A nanobody against an avidin family protein

The target is an avidin family protein from an unclassified Mesorhizobium.

Target sequence: MSWLGTWRNQYGSVVEITGEEGGRISGTFRTALEDSAFFGMTVPLFGACHGDVIGFTCAAEGRVGAAAVSYTGILRNGKLEMLWHTVADAALSAEKEGAPARARKLPAWRAFGTSLDSFERVS

Starting nanobody, numbered sequentially along the chain: QLQLVESGGGLVQAGGSLRLSCTASGSFFWMGWFRQGPGKEREFVAVIKVIVGITYYVDSVKGRFTISRDNAKNTLYLQMNSLKSEDTAVYYCAADTFNSIVENLYWGKGTRVTVSS

The two are predicted to dock like this:
Amino acid sequence: MSWLGTWRNQYGSVVEITGEEGGRISGTFRTALEDSAFFGMTVPLFGACHGDVIGFTCAAEGRVGAAAVSYTGILRNGKLEMLWHTVADAALSAEKEGAPARARKLPAWRAFGTSLDSFERVS
Amino acid sequence: QLQLVESGGGLVQAGGSLRLSCTASGSFFWMGWFRQGPGKEREFVAVIKVIVGITYYVDSVKGRFTISRDNAKNTLYLQMNSLKSEDTAVYYCAADTFNSIVENLYWGKGTRVTVSS
Repeated sequence: MSWLGTWRNQYGSVVEITGEEGGRISGTFRTALEDSAFFGMTVPLFGACHGDVIGFTCAAEGRVGAAAVSYTGILRNGKLEMLWHTVADAALSAEKEGAPARARKLPAWRAFGTSLDSFERVS
Repeated sequence: QLQLVESGGGLVQAGGSLRLSCTASGSFFWMGWFRQGPGKEREFVAVIKVIVGITYYVDSVKGRFTISRDNAKNTLYLQMNSLKSEDTAVYYCAADTFNSIVENLYWGKGTRVTVSS
């Protein structure tokens, strides 16, 4: 079982795994989510794999500030089922109603997100 | 569009308990409770991340308040135990529909909780 290749999720986001050696993986991530910190970017990823399980992380300066996304997942019946976590340092928000939106640091309860993705191999 | 309707507020003696409910329409990444006491700014109380159920609390309510959600009814709860006079406030249900680069919070109208000594 090789992880090398192109993987696409239900939104059209793409993971390209281009390196796999000794249980270590590398590649790139490109999100299809237009309101993501990383939209319009190709972000390097790295991580680890063993058998049917895989985990990887990417972090970069995003559109508003620093952000990171990590995935852990398992291959079942040809689908890579993943749980992902994201953290963003800032978001655009107004200090008061009616004020112009600015990049503002996020408190811990708001900075983190978690969701589910399902990827399929494209090639 | 998105609607958040709170209920369950009222008058309660110190040391007592009260359960707040918030019925929602639509899908959210997280739901939570905020409160505004007399002469104070609105403050964070508790949040639940809808998909994974991870919760966050302000320190002053830890061990006394429990946030929970019934996914089938799309209903958020706040169980408030060991209430103190400092907990007197209007409690607001809040939610966010997506993890985005722009903060976009939705708010209910609030439900009043009064804790008498």

Every structure and binding outcome here is computed from models of the complex, and none is measured.

1. For the mutant with Ile101 to Asp and Val102 to Asn, both in the binder's CDR3 loop, predicted affinity falls relative to the starting design, our baseline. Ile101 lies against target Ala37, Arg63 and Val64 and makes main-chain hydrogen bonds with Asp35 and Leu92, while Val102 rests on that same leucine. The mutant cannot be placed reliably, perhaps because polar groups are costly to bury against this largely aliphatic surface.

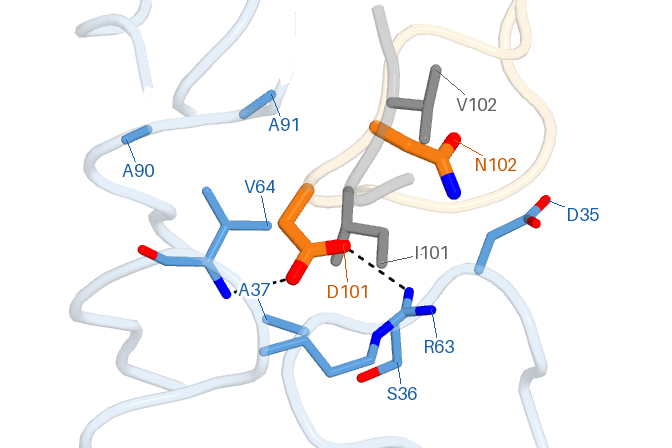
Ile101 to Asp and Val102 to Asn near target Asp35, Ala37, Arg63 and Val64, with old side chains gray, new ones orange and target residues blue. These views use one predicted model apiece and draw its polar contacts as dashes; some don't hold up in repeat predictions, and the text doesn't count them.

2. There is reason to expect that Val52 to Trp, in CDR2, together with Val102 to Ala makes binding weaker. The valines touch target Thr114 and Leu92, respectively, and the mutant has no well-defined binding mode. Tryptophan may crowd the first site, or alanine may leave the second uncovered, but the two effects cannot be separated.

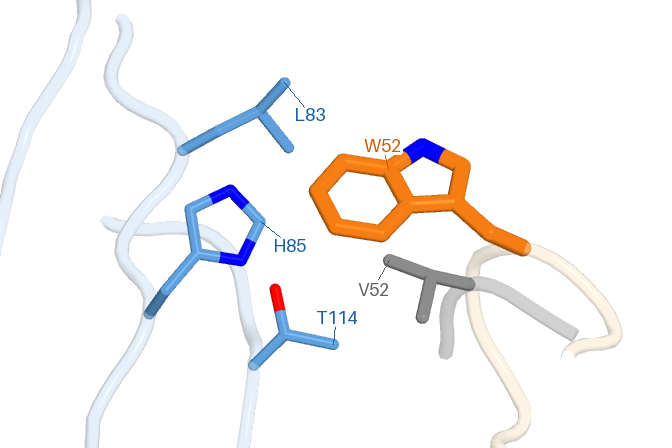
Val52 to Trp beside target Leu83, His85 and Thr114.

3. Carrying Lys49 to Ile, in CDR2, the binder is predicted to bind less well than the baseline. Lys49 hydrogen bonds to the backbone of target Trp109 and Phe112, where a short helix gives way to a strand. Isoleucine has no side-chain donor to offer those carbonyls, which is a plausible explanation, although the mutant's own contacts are uncertain.

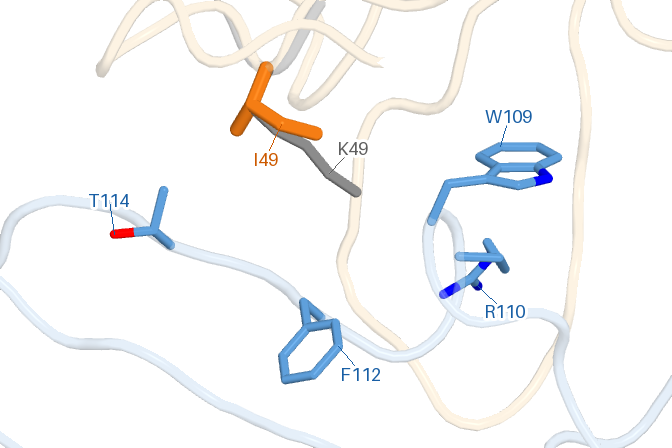
Lys49 to Ile with target Trp109, Arg110, Phe112 and Thr114.

4. The bottom line on Lys49 to Asn is poorer predicted binding. Asparagine can donate hydrogen bonds, yet no convincing complex emerges. It is shorter than lysine and neutral, so I suspect that engaging the backbone of target Trp109 and Phe112 takes reach, and possibly charge, as well as polarity.

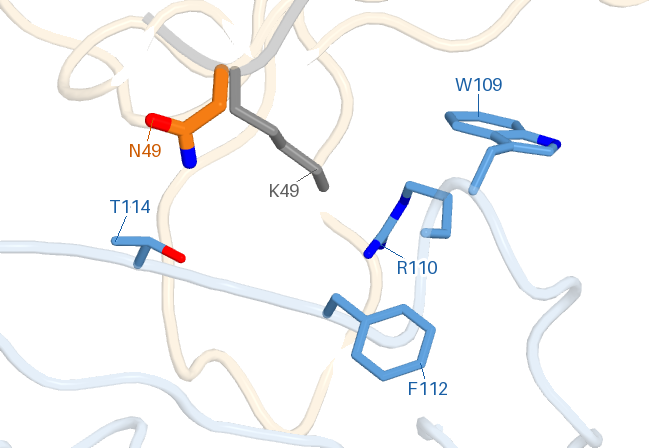
Lys49 to Asn with target Trp109, Arg110, Phe112 and Thr114.

5. With Trp30 to Tyr, in CDR1, and Val52 to Tyr, modelled affinity is diminished versus the baseline. Trp30 sits against Trp109 and Arg110 of the target helix, and Val52 against Thr114 on the following strand. One change shrinks an aromatic surface and the other adds bulk. Either could disturb the fit, and the mutant's placement is too uncertain to say which.

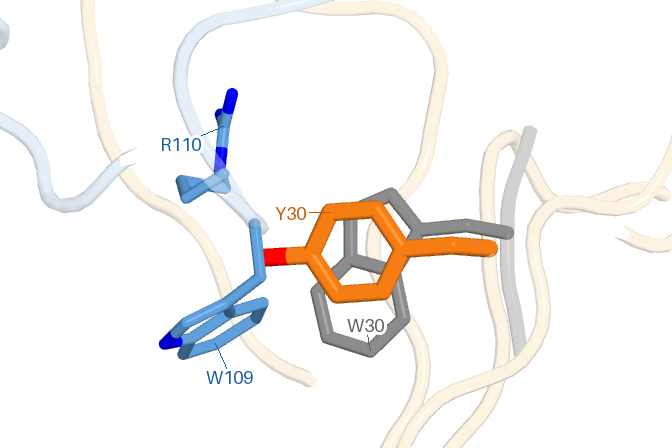
Trp30 to Tyr next to target Trp109 and Arg110.

6. If Val47 to Met and Asn99 to Leu were made, binding would probably be compromised in the predicted complex. Val47, just before CDR2, surrounds target Trp109 together with binder Trp30, Phe34, Phe44 and Tyr56. Asn99, in CDR3, only grazes target Asp35, Thr86, Arg110 and Gly113. Methionine might intrude on the space for Trp109, but with paired changes and no dependable structure, that remains a guess.

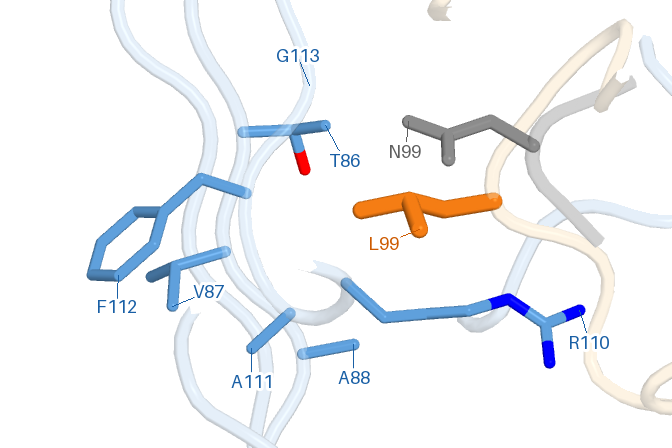
Asn99 to Leu among target Thr86, Ala88, Arg110 and Gly113.

7. For the Val102 to Ile mutant, predicted affinity rises. The longer side chain trades contact with target Leu92 for Asp35. Binder Asn99 and Ser100 gain backbone hydrogen bonds to that aspartate and Ile101 reaches target Ala91, while binder Glu103 loses its main-chain bond to Leu92. One extra carbon appears to settle CDR3 closer to the target's Asp35 loop. This mutant becomes the baseline.

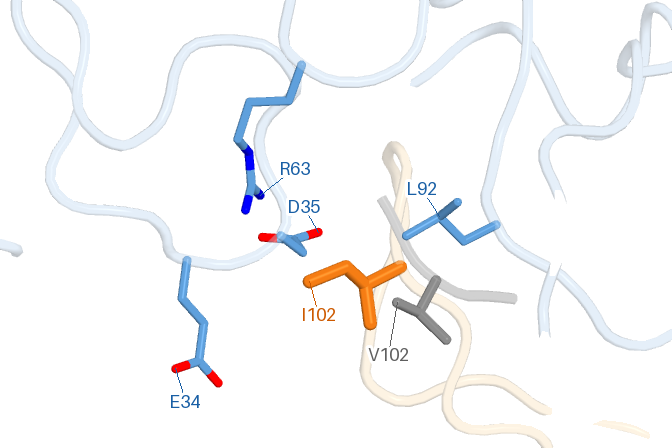
Val102 to Ile with target Glu34, Asp35, Arg63 and Leu92.

8. Tyr56 to Trp, just past CDR2, is expected to make binding neither appreciably stronger nor weaker. Tyrosine touches target Trp109, and the indole extends this to Ala108 and Phe112. Binder Phe29, Trp30 and Asn99 also pick up target Ser115, Arg110 and Gly113, respectively. The added contacts do not explain the level result, and Tyr56 stays.

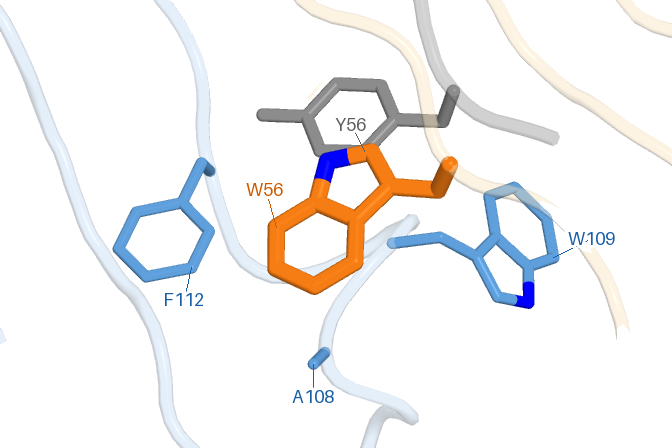
Tyr56 to Trp beside target Ala108, Trp109 and Phe112.

9. Carrying Trp30 to Tyr alone, the binder is impaired in predicted binding relative to the baseline. The indole lies against target Trp109, and with a phenol in its place the nanobody finds no settled orientation. Aromatic character is apparently not enough here, and this change could have contributed to the result for mutant 5.

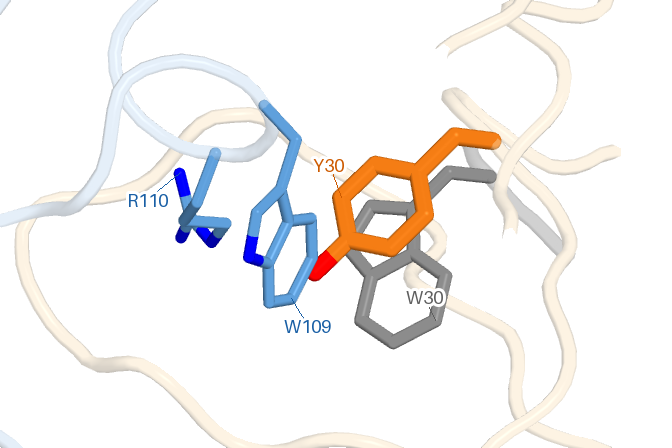
Trp30 to Tyr with target Trp109 and Arg110.

10. For Lys49 to Leu with Val52 to Gly, the prediction comes down to far poorer binding. Leucine cannot make the lysine's hydrogen bonds to target Trp109 and Phe112, and glycine has no side chain to lay on target Thr114. No trustworthy complex results. The drop is larger than for the single Lys49 changes, so lost packing or a looser CDR2 may add to the damage.

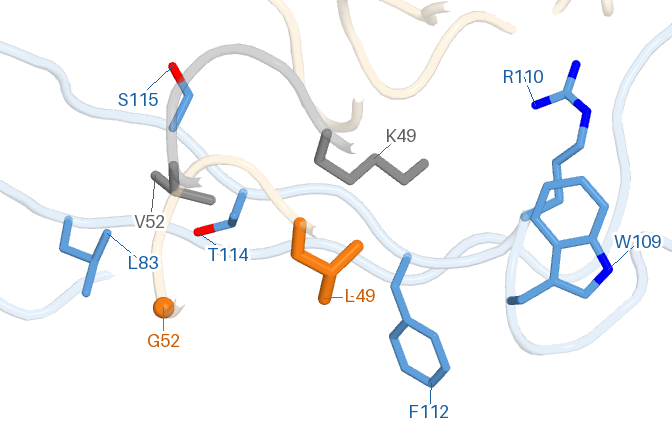
Lys49 to Leu and Val52 to Gly near target Trp109, Phe112 and Thr114.

11. With Ile101 to Val, computed affinity is improved over the baseline. Valine keeps the main-chain bonds to target Asp35 and Leu92 and still meets Ala37, Val64 and Ala91. Contact with target Arg63 passes to binder Ile102, and binder Ile51 slips off target Leu116. The contacts alone show no obvious gain, though a smaller branched residue may sit more comfortably between the target loops. Val101 joins Ile102 in the baseline.

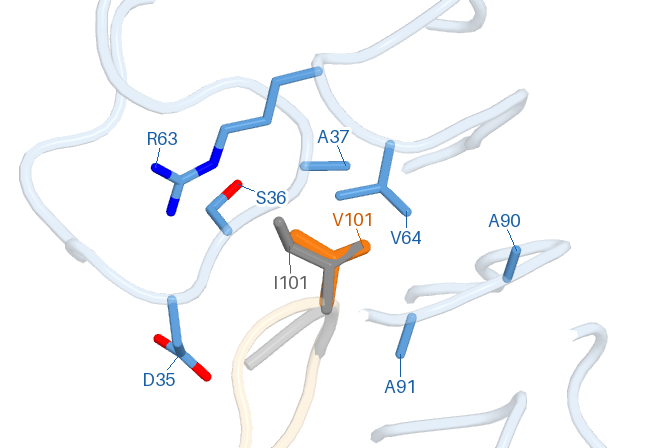
Ile101 to Val among target Asp35, Ala37, Arg63, Val64 and Ala91.

12. Making Ile51 to Phe in CDR2 and Leu105 to Phe in CDR3 would probably improve binding, according to the models. Ile51 touches only target Ser115, whereas the ring spreads across Leu83, Thr114, Ser115 and Leu116. Leu105 has no consistent partner, whereas Phe105 reaches target Trp109 and Arg110. Binder Phe29 also gains target Trp84, Gly113 and Thr114, although Asn99 and Ser100 lose their hydrogen bonds to target Asp35 and Ile102 loses its contact there. Broader coverage of the strands and helix seems to outweigh those losses. Neither ring can be credited alone, and both are carried forward.

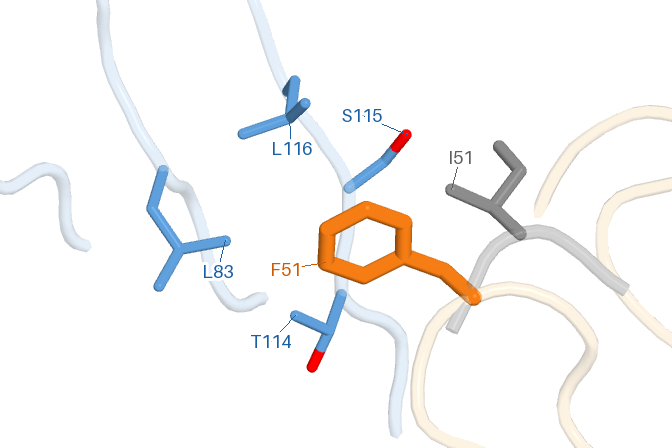
Ile51 to Phe with target Leu83, Thr114, Ser115 and Leu116.

13. For the Trp30 to Arg mutant, predicted affinity falls steeply. The indole that meets target Trp109 is gone, and a positive charge arrives near target Arg110. Lost packing and repulsion are both reasonable suspects, although the complex is too poorly defined to show either.

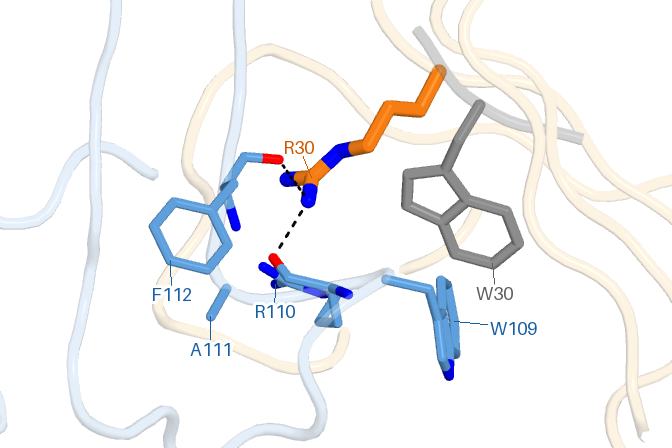
Trp30 to Arg near target Trp109, Arg110, Ala111 and Phe112.

14. We can expect Phe98 to Lys with Asn99 to Phe, neighbours in CDR3, to make binding stronger. Phe98 lies on target Leu33, Asp35, Ser36 and Trp84; lysine keeps only Asp35 but forms a salt bridge with it. Asn99 hydrogen bonds to target Thr86 and the Ala111 backbone and touches Gly113; phenylalanine gives up those bonds to cover Thr86, Ala88, Ala111, Phe112 and Gly113. The pair plausibly works by matching a charge to the acidic loop and a ring to a patch of mostly small residues. Their separate shares are unknown, and both enter the baseline.

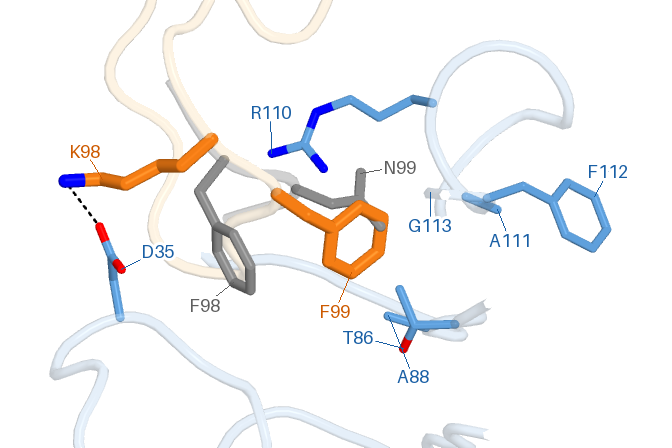
Phe98 to Lys and Asn99 to Phe with target Asp35, Thr86, Ala88, Ala111 and Gly113.

15. Carrying Tyr56 to Asp, the binder is essentially unchanged in predicted binding. Aspartate loses target Ala108 but still touches Trp109. Since both a larger ring and a small acid are tolerated, this position probably contributes little despite lying beside the target helix. The baseline keeps Tyr56.

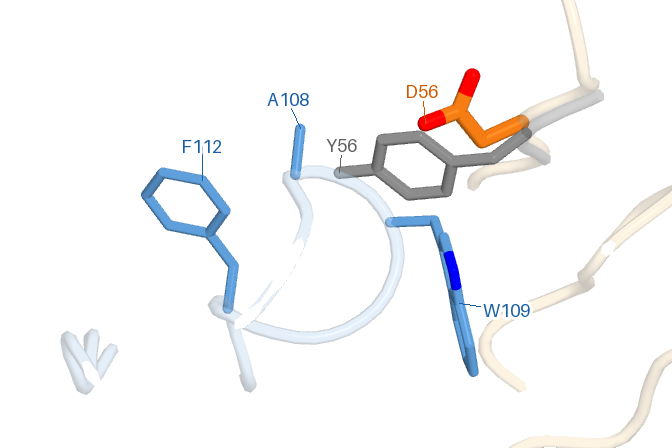
Tyr56 to Asp beside target Ala108, Trp109 and Phe112.

16. The upshot of Val101 to Met is poorer modelled binding. The main-chain bonds to target Asp35 and Leu92 survive, as do the contacts that valine makes in this baseline with Ala37, Arg63 and Val64. Methionine, however, exchanges target Ala91 for Ser36, and binder Ile102 comes away from Asp35. A long, flexible side chain seems to suit this recess less well than a compact branched one, and Val101 stays.

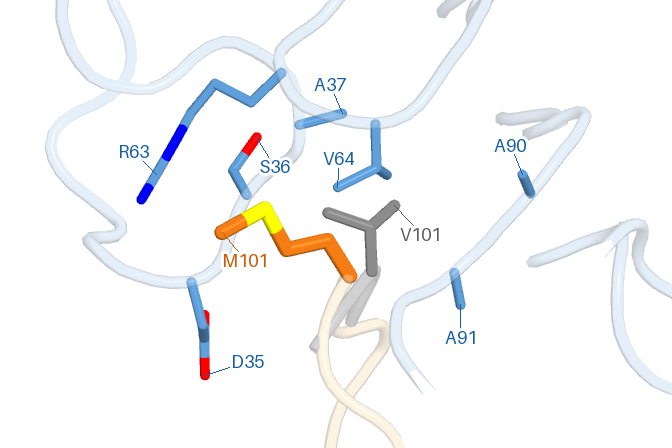
Val101 to Met among target Ser36, Ala37, Arg63, Val64 and Ala91.

17. With Phe99 to Tyr, predicted affinity is retained at about the baseline level. The ring covers the same target residues, and the tyrosine adds hydrogen bonds to the backbone of target Ala88 and Ala111. Those bonds may only repay the cost of stripping water from the hydroxyl. Phe99 is kept.

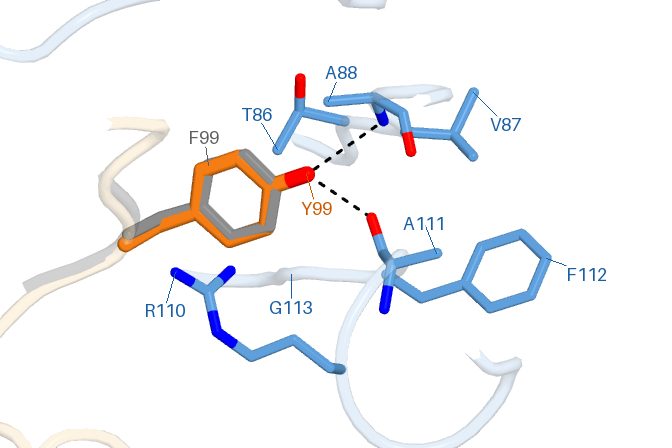
Phe99 to Tyr with target Thr86, Ala88, Ala111, Phe112 and Gly113.

18. If Trp30 to Arg and Phe51 to Leu were made, binding would be expected to suffer badly. Arg30 leaves target Trp109 for Arg110, hydrogen bonding to its backbone but bringing like charges close together. Leu51 keeps target Thr114, Ser115 and Leu116 but misses Leu83, and binder Ile102 loses target Leu92. Given mutant 13, the arginine could account for much of the drop, while the leucine's effect is unresolved. Neither change is adopted.

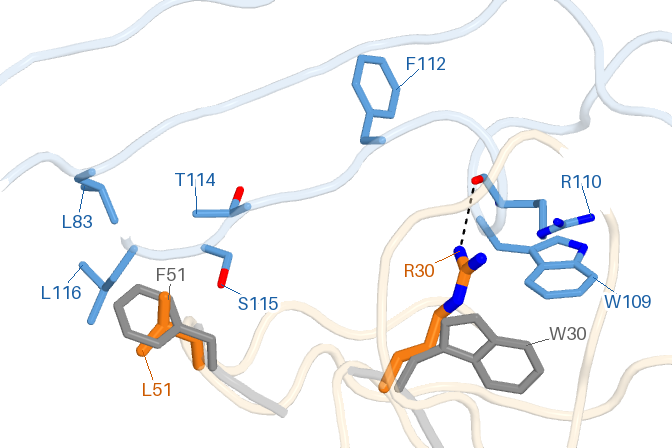
Trp30 to Arg and Phe51 to Leu with target Leu83, Trp109, Arg110, Thr114 and Leu116.

The best design overall is mutant 14, which is predicted to bind far better than the starting nanobody and has a confidently modelled interface. It carries Ile51 to Phe, Phe98 to Lys, Asn99 to Phe, Ile101 to Val, Val102 to Ile and Leu105 to Phe.

Final sequence: QLQLVESGGGLVQAGGSLRLSCTASGSFFWMGWFRQGPGKEREFVAVIKVFVGITYYVDSVKGRFTISRDNAKNTLYLQMNSLKSEDTAVYYCAADTKFSVIENFYWGKGTRVTVSS

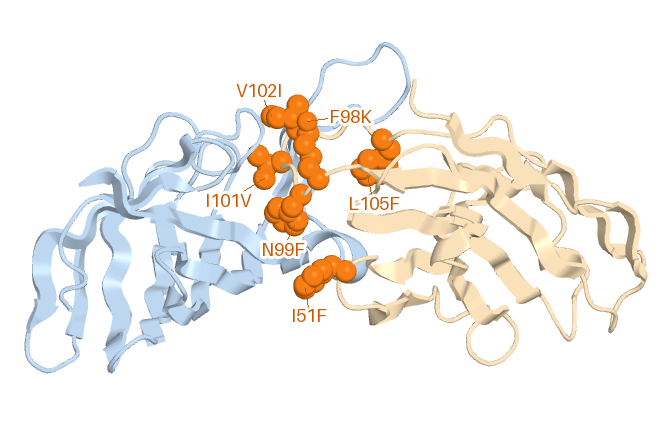
The whole final complex, with the target pale blue, the binder pale orange and side chains that differ from the start as orange spheres.

The predictions favor a binder that encloses target Trp109 in hydrophobic side chains, here Trp30, Phe34, Phe44, Val47 and Phe105, while Lys49 hydrogen bonds to the backbone at the end of the target helix. On the neighbouring target strands they favor broad aromatic coverage: binder Phe29 on Trp84, Gly113 and Thr114, binder Phe51 on Leu83 and Thr114 through Leu116, and phenylalanine or tyrosine at 99 over Thr86 and Ala88. The gains at 51 and 105, like those at 98 and 99, are supported only as pairs.

Toward the target loops, the preferred CDR3 offers Lys98 to target Asp35, a compact Val101 whose main chain pairs with target Asp35 and Leu92, and Ile102 against those same residues, with binder Glu103 adding backbone pairing to Leu92. Binder position 56 is permissive, and extra contacts there bring no predicted benefit. The models argue against replacing binder Trp30, above all with a positive charge beside target Arg110, against shorter neutral residues at 49, and against methionine at 101. Polar residues at 101 and 102, and bulky residues or glycine in place of Val52, also look unfavorable, though that evidence comes only from combined changes.